# Designing a nanobody against ParE

The target was the plasmid stabilization system protein ParE, from Gammaproteobacteria.

Target sequence: MRLKFTHESFNDLVRLREFIAEKNPSAAEKYARKLMSTIQNLIINPELGKILDEKPDVRELVAGNYIVRYSLRGDIIYILKVWHGKEYR

Starting nanobody, numbered sequentially along the chain: EVQLVESGGGLVQPGGSLRLSCTASGMTYKNYEMGWYRQAPGNQRELAATISTFDLTRYADSVKGRFTISRDKNTVYLQMNSLKPEDTAVYYCHLELIVSEFDSVNYWGQGTQVTVSS

Predicted starting complex, target first:
Amino acid sequence: MRLKFTHESFNDLVRLREFIAEKNPSAAEKYARKLMSTIQNLIINPELGKILDEKPDVRELVAGNYIVRYSLRGDIIYILKVWHGKEYR
Amino acid sequence: EVQLVESGGGLVQPGGSLRLSCTASGMTYKNYEMGWYRQAPGNQRELAATISTFDLTRYADSVKGRFTISRDKNTVYLQMNSLKPEDTAVYYCHLELIVSEFDSVNYWGQGTQVTVSS
């Protein structure tokens, strides 16, 4: 399995890193690495996220305080959206 | 208007090393996957190595441990060590600008010949 990030999820990760850096710059780097490591675990365990009732091709993984929405297409895992649990979808 | 400028390649003896580089210009997105595919005569084009803007790398099994892909901004480098005759191929720089799960834009370089021969 391979990871690919859509334009939207790329921008989500930029936004989330900037949000954390505003409050605690040193924590932003550590948290970004943890989040990315958890996302990368999907390469080994692509079905960790639960299937969405309204979008059966789409899964969501809870990663600490973050939610990762993704889909599986062939051997590719597309990261579609990433947000903090206190953000609205 | 995206342009890929390749350099590197050439003739080396078995066990030798080469370094390929490819610079992408004119990109409108910063989210990409970039790397190298290779094609030997009579074969299909196959992955050698790729790297993403998040530094996620992928290697063909046949080159793992011998090839290293790296990037600096919009330039990628492929360090090829312990070269074998089986590595002889035209190496094509490839750039994918990833828009969505259904849409991406792909660009290919002109290719550079790598020949490993005594």

None of these binders was made or tested, so every structure and binding effect here is a prediction.

## Ile28, Arg101 and Gly102

With isoleucine in place of Thr28 in CDR1, and arginine in place of Glu101 and glycine in place of Phe102 in CDR3, we expected weaker binding than the starting design's. Position 28 stayed clear of the target. Arg101 kept the hydrogen bond to the target's Ser71 and formed a salt bridge with its Asp57, but brought positive charge near its Arg73. Gly102 traded a ring against that same arginine for a backbone hydrogen bond to the target's Tyr78. Either repulsion or lost packing could have outweighed the gains. The starting sequence remained the working design.

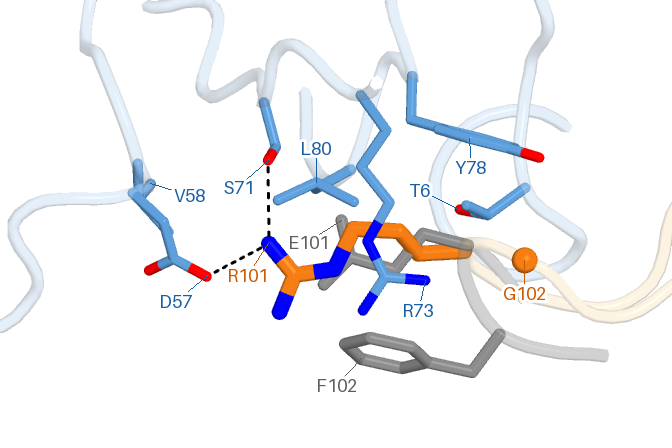
Arg101 and Gly102 near the target's Asp57, Ser71, Arg73 and Tyr78, with old side chains gray, new ones orange and target residues blue. In every panel, a dashed line is a polar contact in that particular model; the text goes by what most predictions agree on, which may be fewer bonds.

## Leu52

With leucine in place of Ser52 in CDR2, the modelled interface bound far worse. Serine had made no lasting contact, and leucine only grazed the target's Leu3. Meanwhile, the binder's Phe54, Leu56 and Ile98 lost their respective contacts with the target's Phe5, Leu3 and Lys4, though others formed. The extra bulk probably displaced its neighbors, and Ser52 stayed.

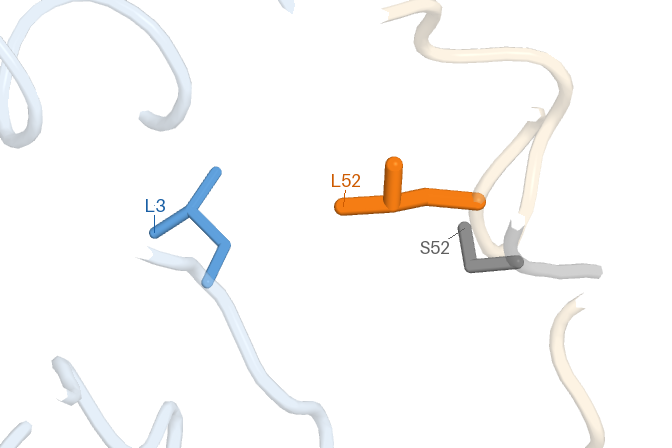
Leucine in place of Ser52, beside the target's Leu3.

## Tyr58, Glu98 and Val102

Engineered in together, tyrosine in place of Arg58, glutamate in place of Ile98 and valine in place of Phe102 loosened predicted binding. Tyr58 lay against the target's Arg2 without the old clash of like charges. However, Glu98 lost isoleucine's contact with the target's Lys4, and Val102 no longer reached its Arg73. Those losses may have masked any benefit at 58, and all three changes were dropped.

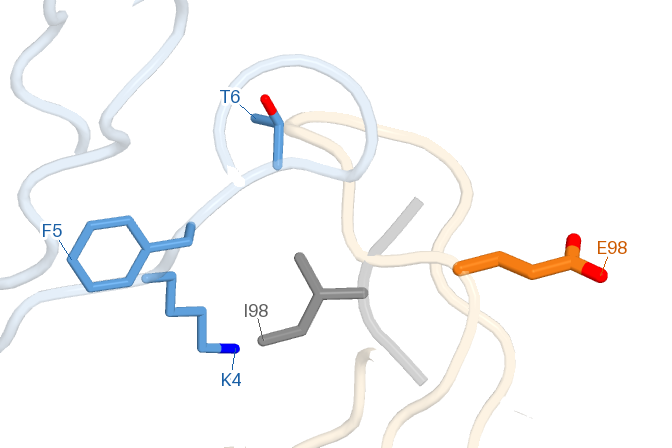
Glutamate in place of Ile98, near the target's Lys4, Phe5 and Thr6.

## Gly55

Once glycine was in place of Asp55, predicted affinity was essentially unchanged. Neither residue at this CDR2 position engaged the target. New contacts elsewhere, including the binder's Thr53 against the target's Phe10, brought no evident gain, and the working design stood.

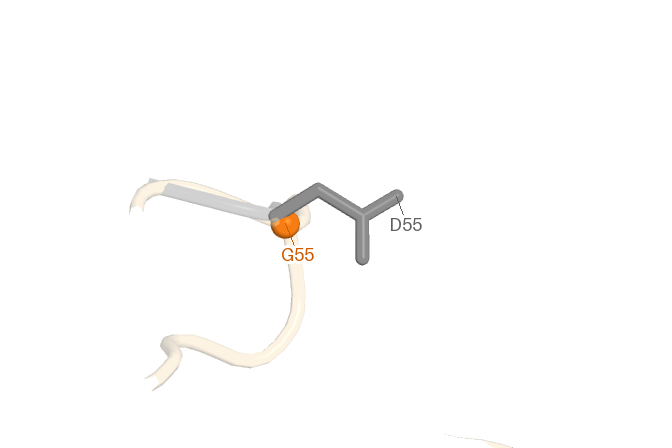
Glycine in place of Asp55, with no target residue close enough to draw.

## Phe30

Phenylalanine in place of Lys30 was a roughly neutral change for predicted binding. Lysine had rested against the target's Phe10, which the new ring only brushed. An aromatic pairing apparently never developed, and Lys30 was retained.

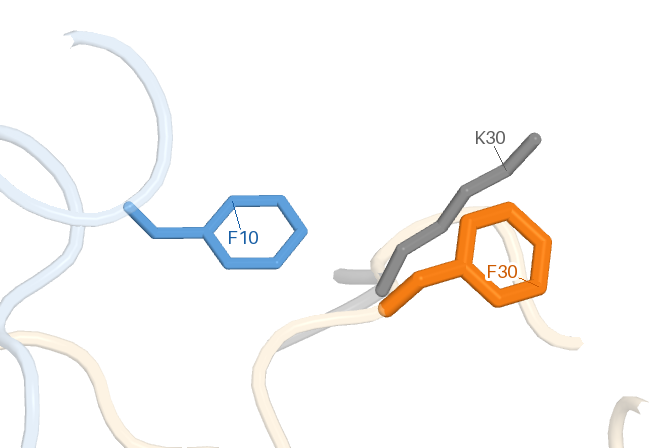
Phenylalanine in place of Lys30, near the target's Phe10.

## Asp31, Tyr97 and Gln101

For the variant with aspartate in place of Asn31, tyrosine in place of Leu97 and glutamine in place of Glu101, we expected stronger binding. Asn31 had hydrogen-bonded to the backbone of the target's Phe5. Asp31, a good acceptor, bonded to the target's His7 instead and stayed against its Phe10.

Gln101 lay across the target's Ser71, Arg73, Tyr78 and Leu80, exchanging the hydrogen bond to Ser71 for a backbone-mediated one with Arg73. Position 97 remained out of contact, while the binder's Glu33 gained a salt bridge to the target's Lys4. No single change could be credited, and the trio became the working design.

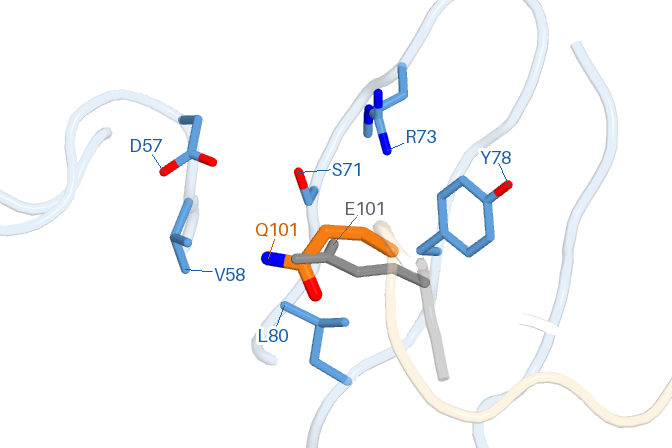
Glutamine in place of Glu101, among the target's Ser71, Arg73, Tyr78 and Leu80.

## Gln102

With glutamine in place of Phe102, the interface was predicted to bind worse. Phenylalanine had lain against the target's Arg73, whereas glutamine scarcely met it, and the salt bridge from the binder's Glu33 also disappeared. An aromatic face suits arginine's flat, charged end, which may explain why Phe102 was worth keeping.

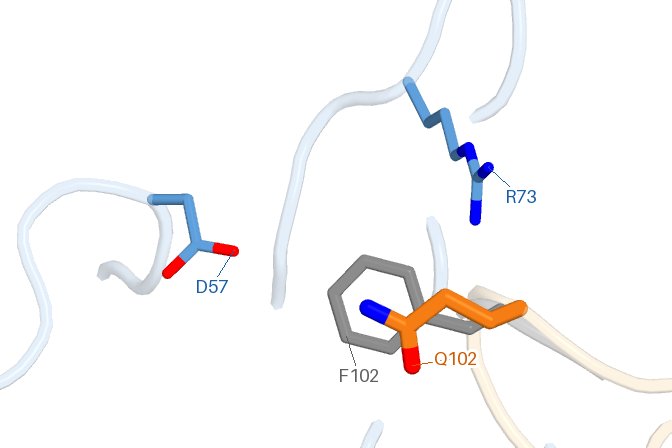
Glutamine in place of Phe102, near the target's Asp57 and Arg73.

## Tyr54, Ile56 and Leu102

Tyrosine in place of Phe54, isoleucine in place of Leu56 and leucine in place of Phe102 together loosened predicted binding drastically. The variant could not be placed reliably on the target, leaving no new contacts to interpret. Phe54 had nestled among the target's Phe5, Phe10, Leu13 and Met36, with Leu56 alongside. A hydroxyl or altered branching might fit that greasy patch poorly, but the ring at 102 was gone too. The changes were discarded.

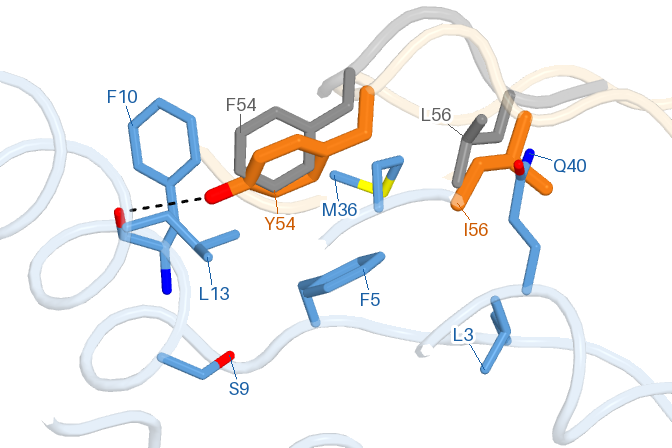
Tyr54 and Ile56, with the target's Phe5, Phe10, Leu13, Met36 and Gln40.

## Trp58

Once tryptophan was in place of Arg58 in CDR2, predicted affinity was higher. Both side chains lay against the target's Arg2, but tryptophan offered a broad, uncharged ring, plausibly a better partner for a positive group. The gain came despite losing the salt bridge between the binder's Glu33 and the target's Lys4. Trp58 joined the working design.

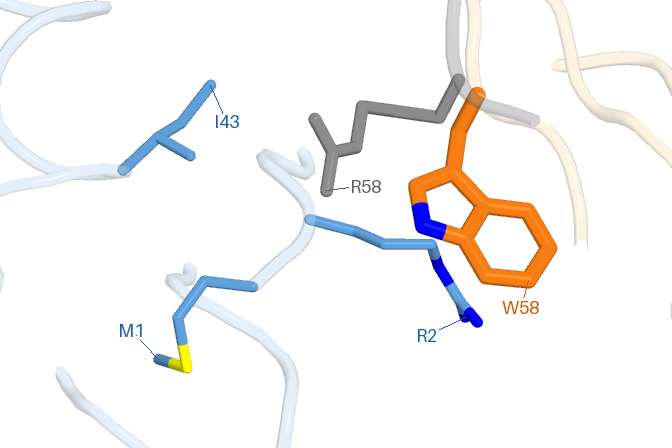
Tryptophan in place of Arg58, near the target's Met1, Arg2 and Ile43.

## Thr31, Leu99 and Tyr102

Introduced together, threonine in place of Asp31, leucine in place of Val99 and tyrosine in place of Phe102 were about neutral for predicted binding. Thr31 kept the target's Phe10 but let go of its His7, and Leu99, like valine, only skimmed its Thr6. Tyr102 preserved the ring against the target's Arg73 and added a hydrogen bond to its Asp57. Gain and loss may have cancelled, and nothing was carried forward.

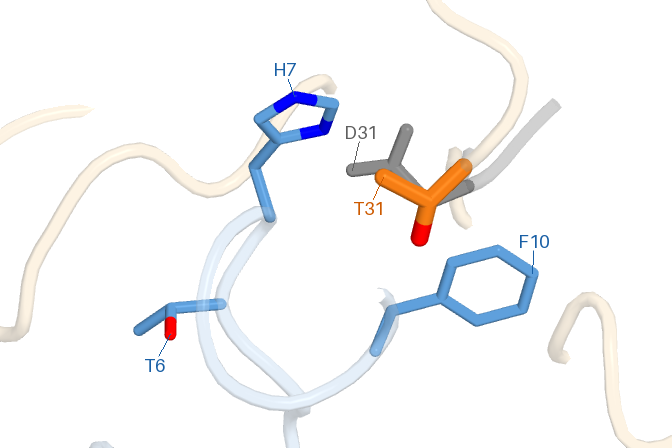
Threonine in place of Asp31, near the target's Thr6, His7 and Phe10.

## Asn31, Ile33 and Pro101

With asparagine in place of Asp31, isoleucine in place of Glu33 and proline in place of Gln101, we expected far weaker binding. No trustworthy binding arrangement emerged. Glu33 had been only marginally in contact, but Asp31 had bonded to the target's His7 and Gln101 had spanned the surface around its Tyr78. Proline stiffens a loop and lacks a backbone NH, making it one plausible culprit. The working design stood.

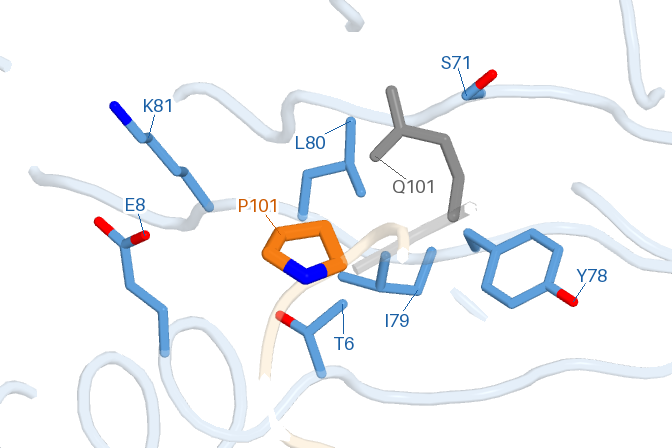
Proline in place of Gln101, laid onto the earlier design's pose near the target's Ser71, Tyr78 and Leu80.

## Arg33, Asp54 and Val96

With arginine in place of Glu33, aspartate in place of Phe54 and valine in place of Glu96, the modelled interface bound far worse. Its geometry was too uncertain to read. Aspartate put a charge where a ring had met hydrophobic residues, valine could not keep Glu96's salt bridge to the target's Lys4, and arginine added positive charge near that lysine. Any of these could have hurt, and none was kept.

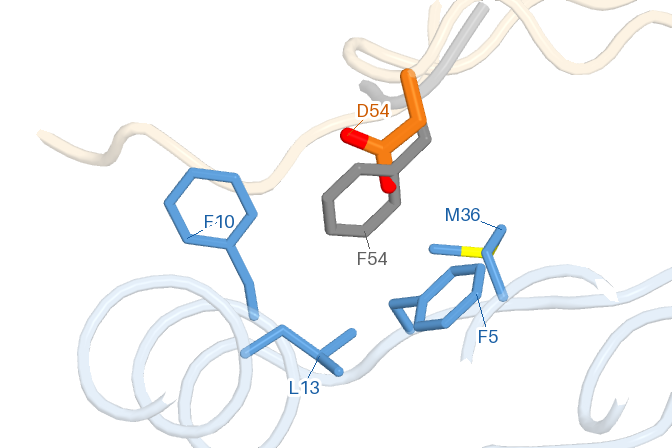
Aspartate in place of Phe54, laid onto the earlier design's pose among the target's Phe5, Phe10, Leu13 and Met36.

## Asn31, Leu98 and Arg100

Engineered into the working design, asparagine in place of Asp31, leucine in place of Ile98 and arginine in place of Ser100 greatly loosened predicted binding. Asn31 gave up the target's His7 for the backbone of its Phe5. Ile98 had fitted against the target's Lys4, Phe5, Thr6 and Tyr78, and of these leucine kept only Tyr78. Arg100 lost serine's glancing contacts, and the binder's Gln101 slipped off the target's Arg73 and Tyr78. CDR3 seemed to have been unseated, and the variant was dropped.

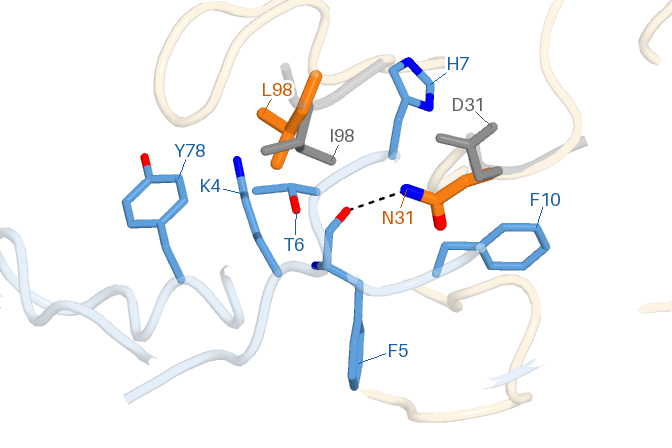
Leu98 and Asn31, with the target's Lys4, Phe5, Thr6, His7, Phe10 and Tyr78.

## Trp29, Asp33 and Gly98

Once tryptophan was in place of Tyr29, aspartate in place of Glu33 and glycine in place of Ile98, predicted affinity was much lower. Trp29 lost tyrosine's contact with the target's His7, while Asp33 remained peripheral. Gly98 kept a backbone hydrogen bond to that histidine but none of isoleucine's packing, and the binder's Gln101 again left the target's Arg73. This suggested that Ile98 helped support the loop, though it was not changed alone. The working design stood.

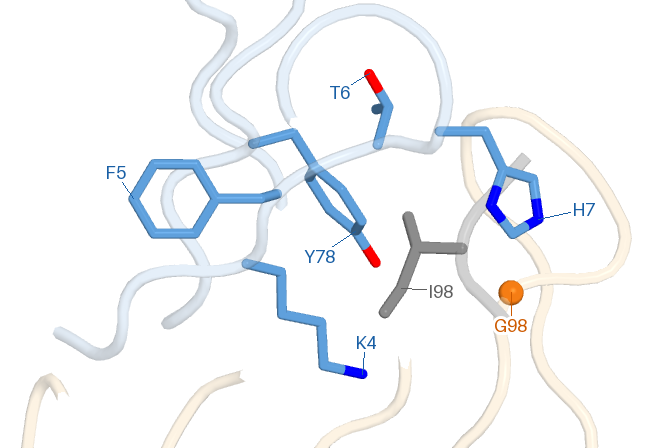
Glycine in place of Ile98, beside the target's Lys4, Phe5, Thr6, His7 and Tyr78.

## Val53, Gly55 and Ser103

Valine in place of Thr53, glycine in place of Asp55 and serine in place of Asp103 together improved predicted binding. Valine met the target's Phe10 as threonine had, but with a methyl replacing the hydroxyl, plausibly a better match for a nonpolar ring. Positions 55 and 103 stayed out of contact, while the binder's Tyr97 now leaned on and hydrogen-bonded to the target's His7. Gly55 alone had been neutral earlier, but the credit here could not be divided. All three entered the working design.

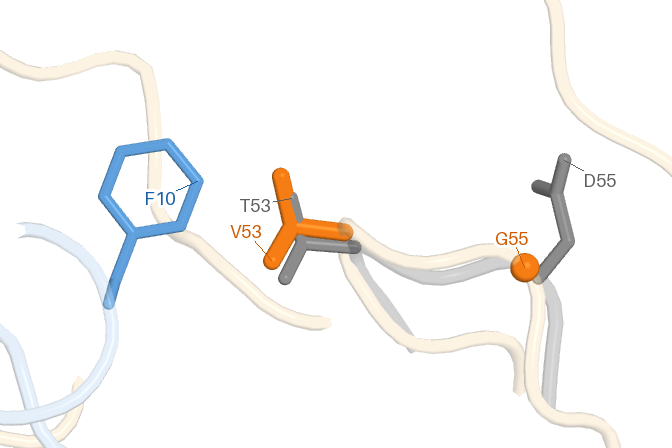
Val53 and Gly55, with the target's Phe10.

## Arg58

For the variant with arginine back in place of Trp58, we expected weaker binding than the working design's. Arginine still touched the target's Arg2 but brought like charges together, and the binder's framework residue Leu47 lost its own contact there. This reversal supported the case for tryptophan, which stayed.

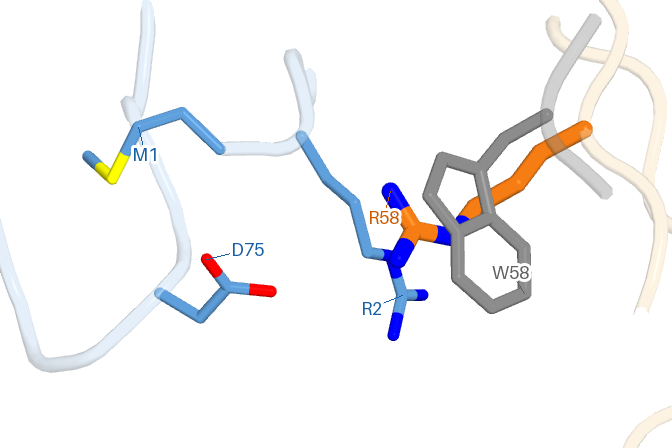
Arginine in place of Trp58, near the target's Met1, Arg2 and Asp75.

## Val31, Asp33 and Trp96

With valine in place of Asp31, aspartate in place of Glu33 and tryptophan in place of Glu96, the interface was predicted to bind far worse. No dependable placement was found. Valine could not reproduce the hydrogen bond to the target's His7, nor tryptophan the salt bridge to its Lys4. Losing both may have been too costly, and the changes were discarded.

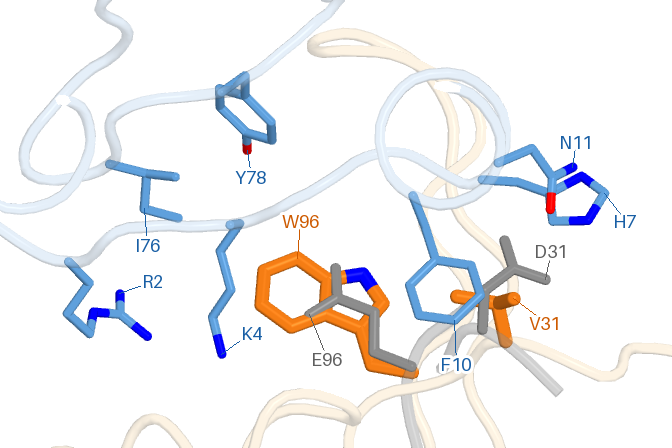
Val31 and Trp96, with the target's Lys4, His7, Phe10 and Tyr78.

## Leu31, Ala53 and Val54

Leucine in place of Asp31, alanine in place of Val53 and valine in place of Phe54 loosened predicted binding. Leu31 touched the target's Phe10 and Asn11 but lost its His7, while Ala53 still reached Phe10. Val54 retained the target's Phe10 and Met36 but fell short of its Phe5 and Leu13, probably underfilling the patch. The working design stood.

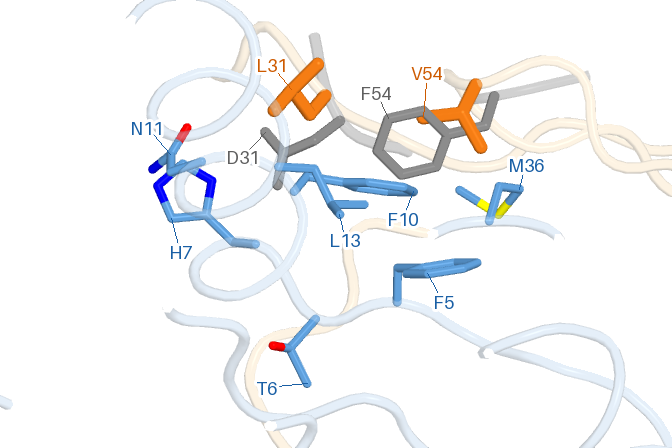
Val54 and Leu31, with the target's Phe5, His7, Phe10, Asn11, Leu13 and Met36.

## Asn31, Arg58 and Leu97

Once asparagine was back in place of Asp31, arginine in place of Trp58 and leucine in place of Tyr97, predicted affinity was far lower. Arg58 again crowded the positive charge of the target's Arg2. Asn31 and Leu97 both lacked their predecessors' hydrogen bonds to the target's His7, and the binder's Ile98 lost some packing. Since Arg58 alone had cost less, the other two changes together probably deepened the drop. None was kept.

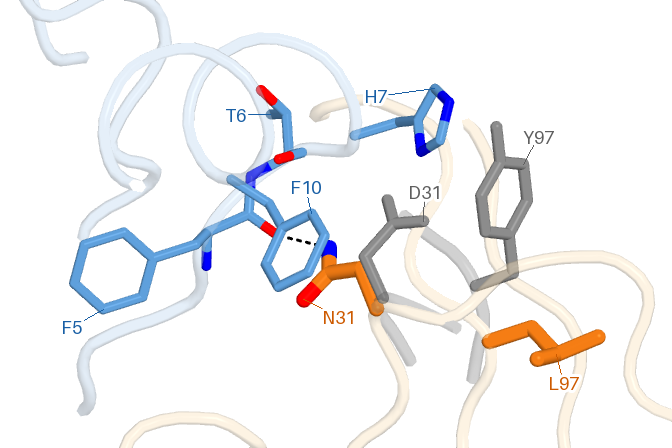
Asn31 and Leu97, with the target's Phe5, Thr6, His7 and Phe10.

## The best design

The best design carried Asp31, Val53, Gly55, Trp58, Tyr97, Gln101 and Ser103. It was predicted to bind far better than the starting nanobody, with a confidently modelled interface.

Final sequence: EVQLVESGGGLVQPGGSLRLSCTASGMTYKDYEMGWYRQAPGNQRELAATISVFGLTWYADSVKGRFTISRDKNTVYLQMNSLKPEDTAVYYCHLEYIVSQFSSVNYWGQGTQVTVSS

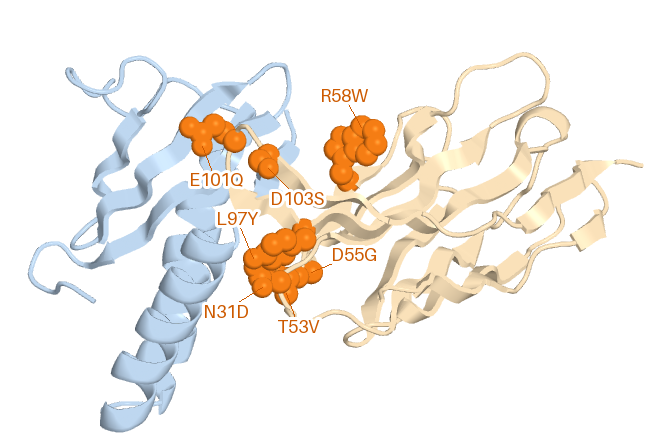
The final complex, with the target pale blue, the binder pale orange and side chains that differ from the start as orange spheres.

## What ParE wants from a binder

The predictions favored aromatic rings against the target's arginines, the preferences best supported by single changes. On the binder, that meant tryptophan at 58 for Arg2 and phenylalanine, or perhaps tyrosine, at 102 for Arg73.

The other preferences came from combined changes and were less certain. The target's hydrophobic patch of Phe5, Phe10, Leu13 and Met36 suited the binder's Phe54, flanked by Val53 and Leu56. The target's His7 suited hydrogen-bonding partners, Asp31 and Tyr97, with Tyr29 alongside. Along the target's strands, the predictions favored an acid at binder position 96 for Lys4, the branched shape of Ile98 against Lys4 through Thr6 and Tyr78, and glutamine at 101 across Ser71, Arg73, Tyr78 and Leu80.

The predictions argued against bulk at binder position 52, positive charge facing the target's arginines, a small or polar residue at 54, and giving up Glu96, Ile98 or the ring at 102.